# Fitting a minibinder to a bacterial AraC family regulator

How can a small protein cover oily side chains while satisfying the charges and hydrogen-bonding groups among them? That is the problem posed by this site on a bacterial AraC family transcriptional regulator, where β-strands lie beside a helix.

Target sequence: MSAKLMLNERHSLSEISFVEIVVWRLPLPLSGSHHDFKYRLALIVNGRCVLRYDNEAGKGDHRHKGEEEIPYFFTTPQALLYDFWQNVDNWRP

Starting binder, 86 residues: EEEELEFDNEEDEILHIAMKGAMFIARYGRYFKEDIREKSFEVFTKNEINEEAEELLKELFKSSGNEEKLRKNFKKLIKYIRRLLR

Modelled complex:
């Protein structure tokens, strides 16, 4: 079984902002992970990533708000996407 | 805009649809009453999407770029979720 691309989307929010969403379902969990997903969700504003949820770097499930790195409690990919978009909707410069 | 993805099994297709549904509710749910928003989230996070819900979501996703069709399909989704609350 190979990794399956579950979502690969880019959503323009304004002339200077967009969201990128990539989610994979893996045949085996990443090292140290309790689930089968690999993901990168990002809000880009003026060329800078201002919010990010990812687990690609071997650091487990985490999110970034600016320079702050915060552990993220993953349950389902649906909840992950919901949580991310809520933060996007609430984001203020 | 978004990439069309194809799945060779029903489980992955249902999950894909559920993930897109969760994003739609998160993105547009501020226009819904809170009980509708919460119930919709419950349905999509539990992967309990039946055939009716699946068809409603597929039609909703096809409505991108057509405001009249989008509004019509939002109303259908809300009506479906209200039935679940009764």
């Amino acid at each position: 079984m190979s990794a399956k691309l579950m979502l690969n989307e880019r959503h323009s929010l304004s002339e200077i902002s967009f969201v990128e969403i990539v989610v994979w379902r893996l045949p085996l969990p990443l090292s140290g992970s309790h689930h089968d997903f690999k993901y990168r969700l990002a809000l880009i504003v003026n060329g800078r990533c201002v919010l990010r949820y990812d687990n690609e770097a071997g650091k487990g499930d985490h999110r970034h708000k600016g320079e702050e790195e915060i552990p993220y409690f993953f349950t389902t990919p649906q909840a992950l996407l919901y949580d991310f978009w809520q933060n996007v909707d609430n984001w203020r410069p | 805009e978004e990439e069309e993805l194809e799945f060779d099994n029903e489980e992955d297709e249902i999950l894909h649809i559920a993930m897109k549904g969760a994003m739609f509710i998160a993105r547009y749910g501020r226009y819904f009453k809170e009980d509708i928003r919460e119930k919709s989230f419950e349905v999509f996070t539990k992967n309990e999407i039946n055939e009716e819900a699946e068809e409603l979501l597929k039609e909703l996703f096809k409505s991108s770029g057509n405001e009249e069709k989008l509004r019509k399909n939002f109303k259908k989704l809300i009506k479906y979720i209200r039935r679940l609350l009764r």

Structures and outcomes are computed, not measured, with each binding change reflecting how a prediction model rates the variant's interface. Every step makes substitutions in the working design, the best binder so far, and they carry forward only where stated.

## The strands and the neighboring helix

Problem: What does M23L/R30K do to the starting design?

Solution: Predicted binding is about unchanged. Leu23 remains a hydrophobic partner for target Trp85, trading target Leu7 and Leu81 for Ile21. Lys30 gives up arginine's salt bridge to target Asp89 at no evident net cost.

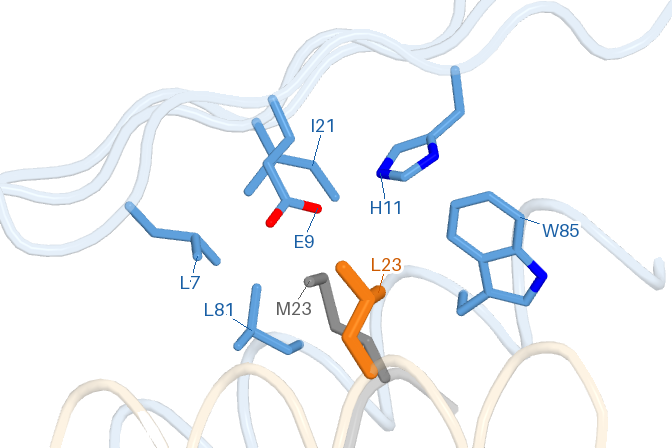
M23L is shown with the old side chain gray, the new one orange, and target residues including Leu7, Ile21 and Trp85 blue. Only one of the repeated predictions is pictured each time, with dashes for its possible hydrogen bonds; the text counts only contacts that most of the models share.

Problem: How does E2R/F44Q fare?

Solution: The calculation disfavors it. Arg2 removes a like-charge pairing with target Glu9, but binder positions 44, 45 and 47 all lose contacts with target Gln78. Those losses may outweigh any electrostatic relief.

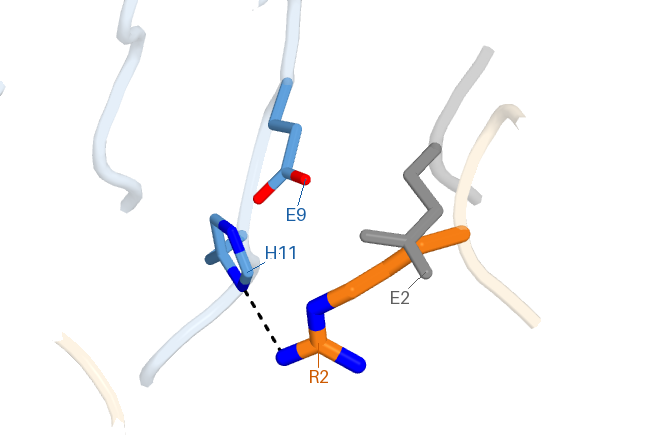
E2R is shown with target Glu9 and His11.

Problem: What follows from D12G/R37A?

Solution: It is predicted to bind far more weakly, and the binder cannot be placed reliably. The substitutions remove the side chains that formed a salt bridge to target Arg25 and a hydrogen bond to target Tyr82. Glycine may also loosen the binder's second helix.

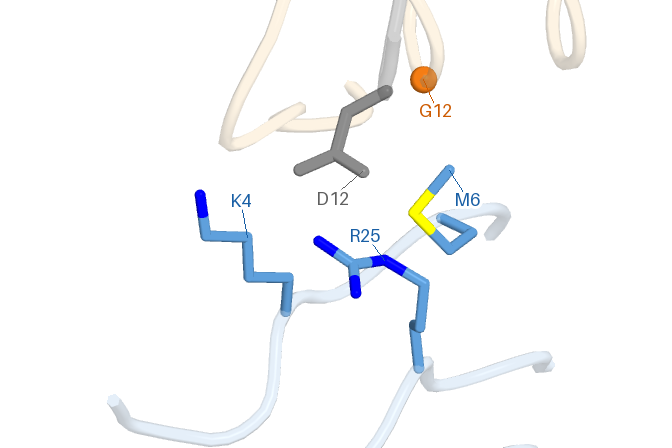
D12G, laid onto the earlier design's pose, appears with target Lys4, Met6 and Arg25.

Problem: What is the effect of A22I/A26G?

Solution: Predicted binding is improved, and this becomes the working design. Ile22 keeps alanine's contact with target Gln78 and also reaches Leu81, while Gly26 largely withdraws from target Tyr82 and Trp85. Added hydrophobic packing is a plausible cause, though neither substitution is tested alone.

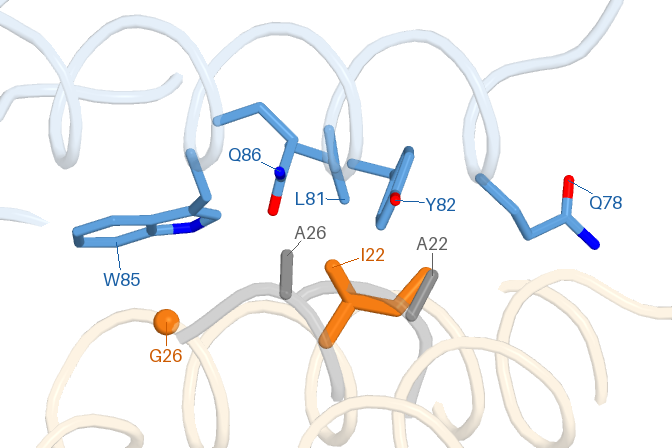
A22I/A26G appears with target Gln78, Leu81, Tyr82 and Trp85.

## Along the binder's second helix

Problem: How does L15E/E55K compare with the working design?

Solution: It is predicted to be harmless. Glu15 retains leucine's contacts with target Met6 and Phe37, presumably through its methylene groups, but loses target Pro77 and Gln78. Binder position 55 has no consistent target partner before or after.

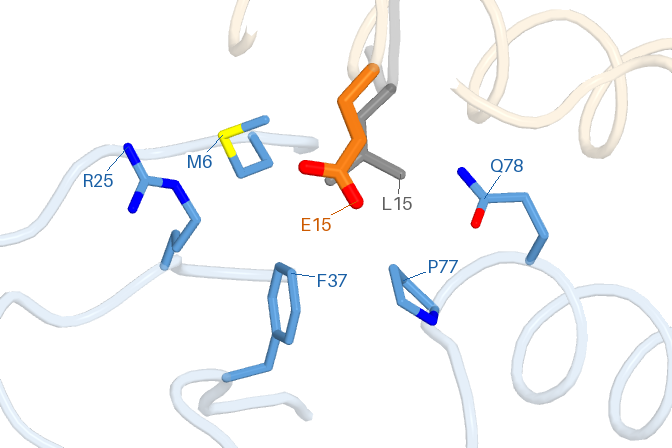
L15E is drawn with target Met6, Phe37, Pro77 and Gln78.

Problem: What happens with E2N/R27F?

Solution: The two designs are about level by the score. Phe27 cannot make arginine's hydrogen bond to target His11, but still lies against His11 and Trp85 and adds target Leu13, perhaps in compensation. Asn2 removes the negative charge near target Glu9.

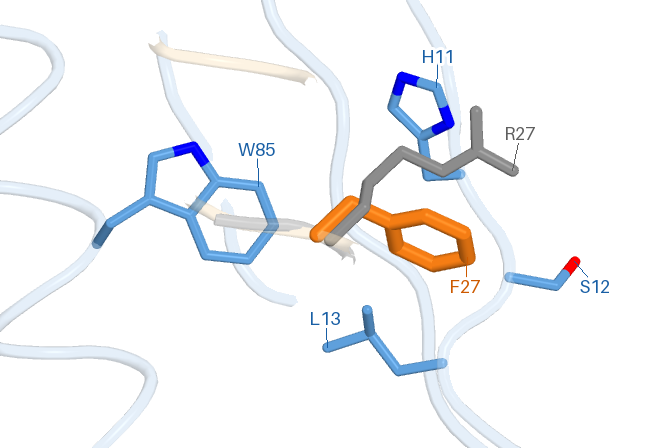
R27F is shown with target His11, Leu13 and Trp85.

Problem: Where does H16M/I22L stand?

Solution: It is inferior by the score. Leu22 meets the same target residues as isoleucine, Gln78 and Leu81. Met16 rests against target Met6 but loses histidine's hydrogen bond to that residue's backbone, which may be the costlier change.

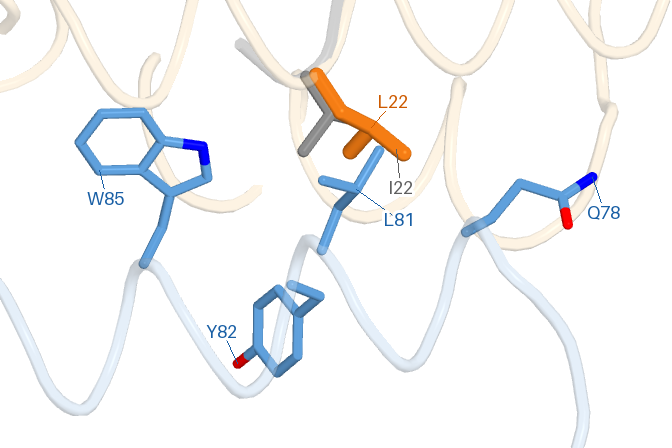
I22L appears with target Gln78 and Leu81.

Problem: What does I22G/T45S do?

Solution: Predicted binding is reduced. Gly22 only grazes target Gln78 and Leu81, and Ser45 gives up threonine's packing against target Gln78 and Tyr82. Both substitutions remove carbon, probably leaving the target helix less well covered.

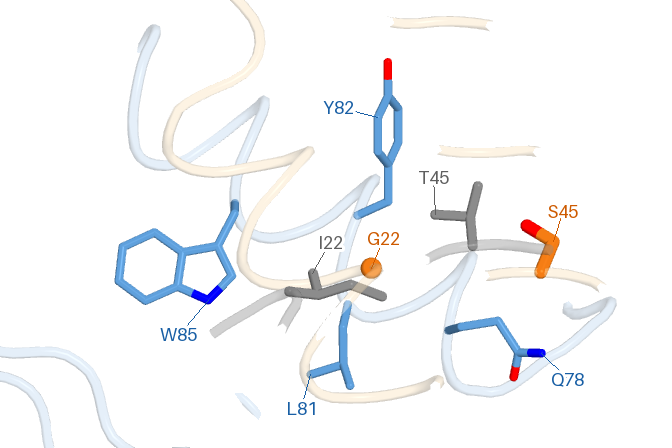
I22G/T45S is drawn with target Gln78, Leu81 and Tyr82.

Problem: How does the calculation judge H16I/R37N?

Solution: This step is disfavored. Ile16 touches target Met6 but cannot hydrogen-bond to its backbone as histidine does. The shorter Asn37 loses both links that Arg37 makes in the working design, a hydrogen bond to target Gln86 and a salt bridge to Asp89. Either substitution could be responsible.

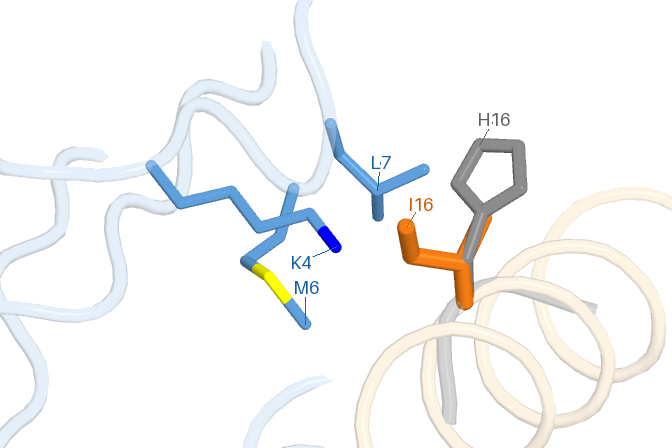
H16I is shown with target Lys4, Met6 and Leu7.

Problem: What comes of M19L/M23K?

Solution: Predicted binding is sharply reduced. Leu19 no longer reaches target Val23. Lys23 gains a salt bridge to target Glu9 but abandons target Leu7, Ile21 and Trp85. The ion pair seems a poor exchange for so much hydrophobic contact.

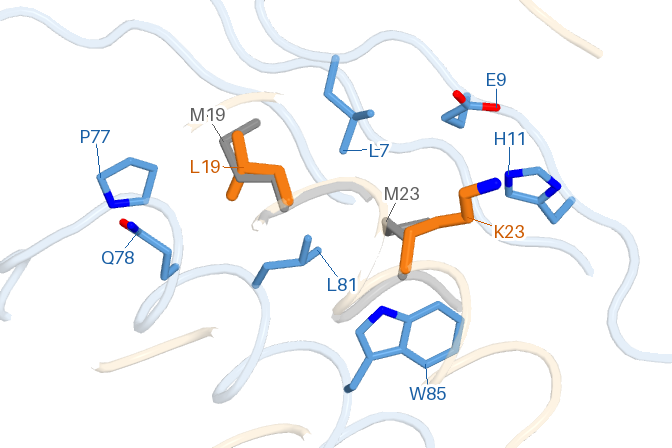
M19L/M23K appears with target Leu7, Glu9, Leu81 and Trp85.

## The strand backbone and the charged margins

Problem: What is expected of D8Y/H16L?

Solution: It is predicted to bind more weakly. Tyr8 loses aspartate's salt bridge to target Lys4, and Leu16 replaces the hydrogen bond to target Met6 with packing. Three nonpolar residues at binder position 16 have now accompanied setbacks, suggesting that the target backbone needs a polar partner.

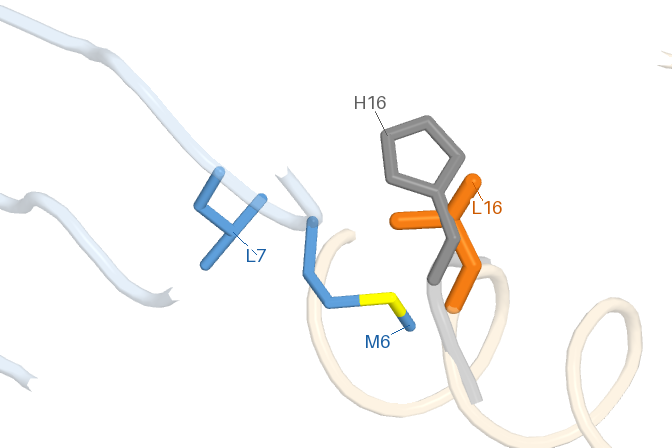
H16L is drawn with target Met6 and Leu7.

Problem: How does R27P/R37A fare?

Solution: It is predicted to be very harmful. Pro27 keeps target Trp85 but loses His11, and proline tends to distort helices. Ala37 forfeits the bonds to target Gln86 and Asp89. Since Phe27 is tolerated without a hydrogen bond, helix strain or the loss of binder Arg37 is the likelier cause.

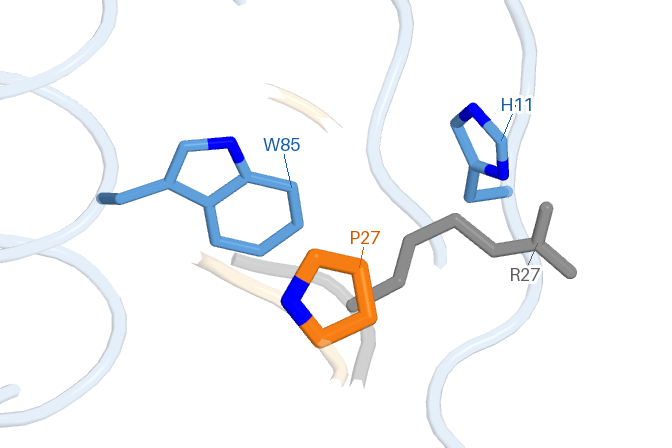
R27P is shown with target His11 and Trp85.

Problem: What is the effect of F7V/D12E?

Solution: Predicted binding stays about the same. Val7 loses phenylalanine's contact with target Met6. Glu12 keeps aspartate's salt bridge to target Lys4 but not the one to Arg25, so an acid pairing with just one of them may suffice.

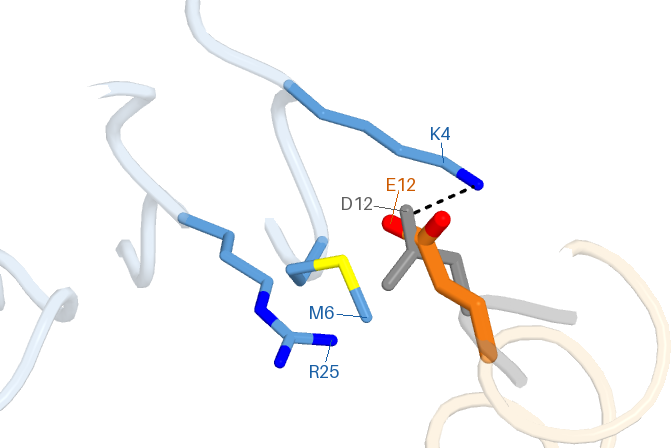
D12E appears with target Lys4, Met6 and Arg25.

Problem: What happens with H16R/A18L?

Solution: The calculation favors it, and both substitutions join the working design. Arg16 hydrogen-bonds to the backbone of target Leu5 as well as Met6, while Leu18, like alanine, only brushes target Gln78. Arginine's reach and multiple donors probably explain the gain. Binder Leu5 and Phe7 lose strand packing, as with the nonpolar residues at position 16, so that loss alone is unlikely to explain those setbacks.

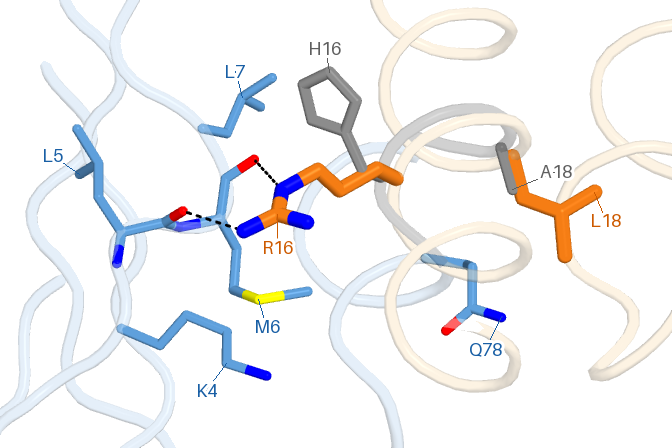
H16R/A18L is drawn with target Leu5, Met6 and Gln78.

## Where strands and helix meet

Problem: What does M23V/T45M do?

Solution: It is predicted to bind more tightly and becomes the working design. Val23 keeps target Ile21 and exchanges target Leu7, Glu9 and Trp85 for His11 and Leu81. Met45 keeps target Gln78 and trades Tyr82 for Ala79. Binder Lys20 gains contacts with target Leu7 and Glu9, although binder Arg16 loses one backbone hydrogen bond. The benefit may lie in this overall resettling.

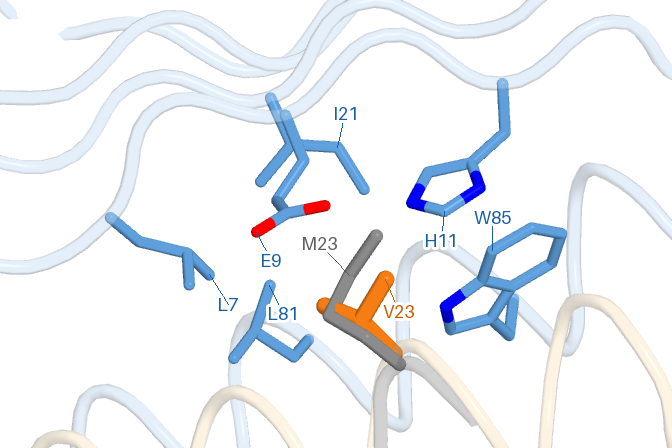
M23V is shown with target His11, Ile21, Leu81 and Trp85.

Problem: Where does F7Q/K20A stand?

Solution: It is far inferior by the score. Gln7 loses phenylalanine's packing and backbone hydrogen bond with target Lys4. Ala20 loses the salt bridge to target Glu9 and scarcely reaches Leu7. The tolerance of F7V points toward binder Lys20 as the larger loss, but that step used an earlier working design.

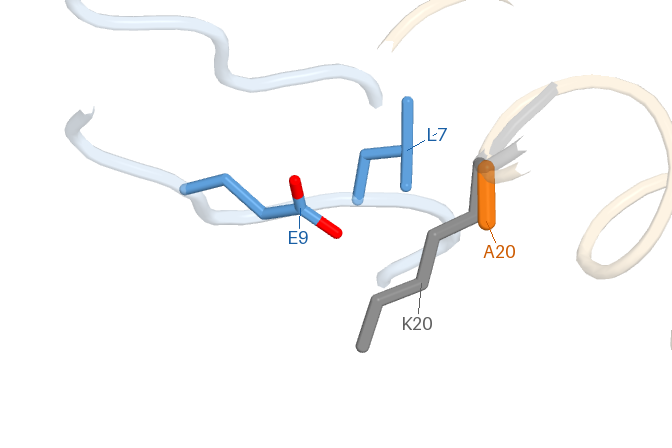
K20A appears with target Leu7 and Glu9.

Problem: What follows from L15I/I22W?

Solution: The calculation strongly disfavors it. Ile15 keeps target Met6 but loses Phe37, Pro77 and Gln78. Trp22 adds contacts with target Tyr82 and Trp85, yet binder Val23 leaves target Leu81 and binder Lys20 leaves target Leu7. As L15E shed contacts harmlessly, displacement by the bulky tryptophan is a reasonable suspicion.

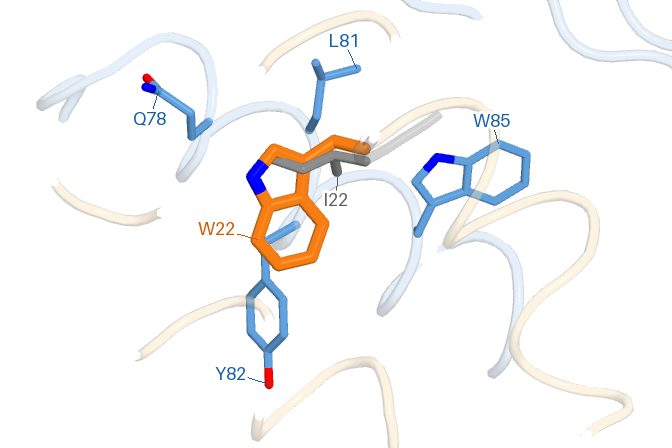
I22W is drawn with target Gln78, Leu81, Tyr82 and Trp85.

## The whole interface

The best design carries H16R/A18L/A22I/M23V/A26G/T45M. It is far superior to the start by the score, and its interface is predicted with confidence.

Final sequence: EEEELEFDNEEDEILRILMKGIVFIGRYGRYFKEDIREKSFEVFMKNEINEEAEELLKELFKSSGNEEKLRKNFKKLIKYIRRLLR

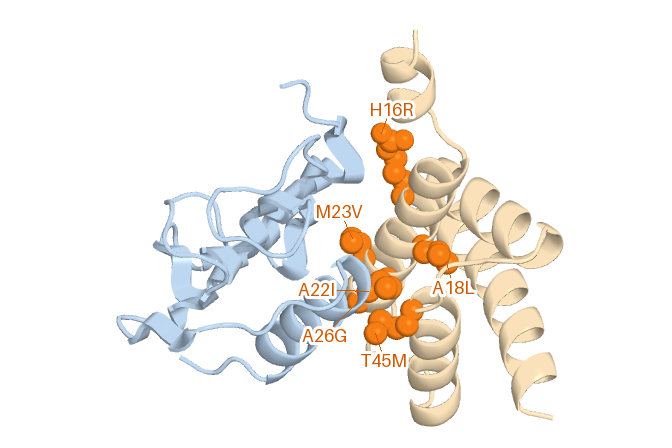
The final complex shows the target pale blue, the binder pale orange, and side chains that differ from the start as orange spheres.

The predictions favor a hydrophobic face on the binder's second helix: Leu15 against target Met6 and Phe37, Met19 spanning strands and helix, and moderately sized Ile22 and Val23 against target Leu81. Binder Phe41 and Met45 extend the cover over the target helix.

Around that face, they favor an acid at binder position 12 near target Lys4 and Arg25, and a hydrogen-bond donor such as arginine at 16 for the strand backbone. They also favor positive charges at binder positions 20 and 37, facing target Glu9 and Asp89 respectively.

Because substitutions come in pairs, individual preferences remain inferences. With that caution, the predictions argue against nonpolar residues at binder position 16, glycine or tryptophan at 22, lysine at 23, proline at 27, and removing the charged side chains at 12, 20 or 37.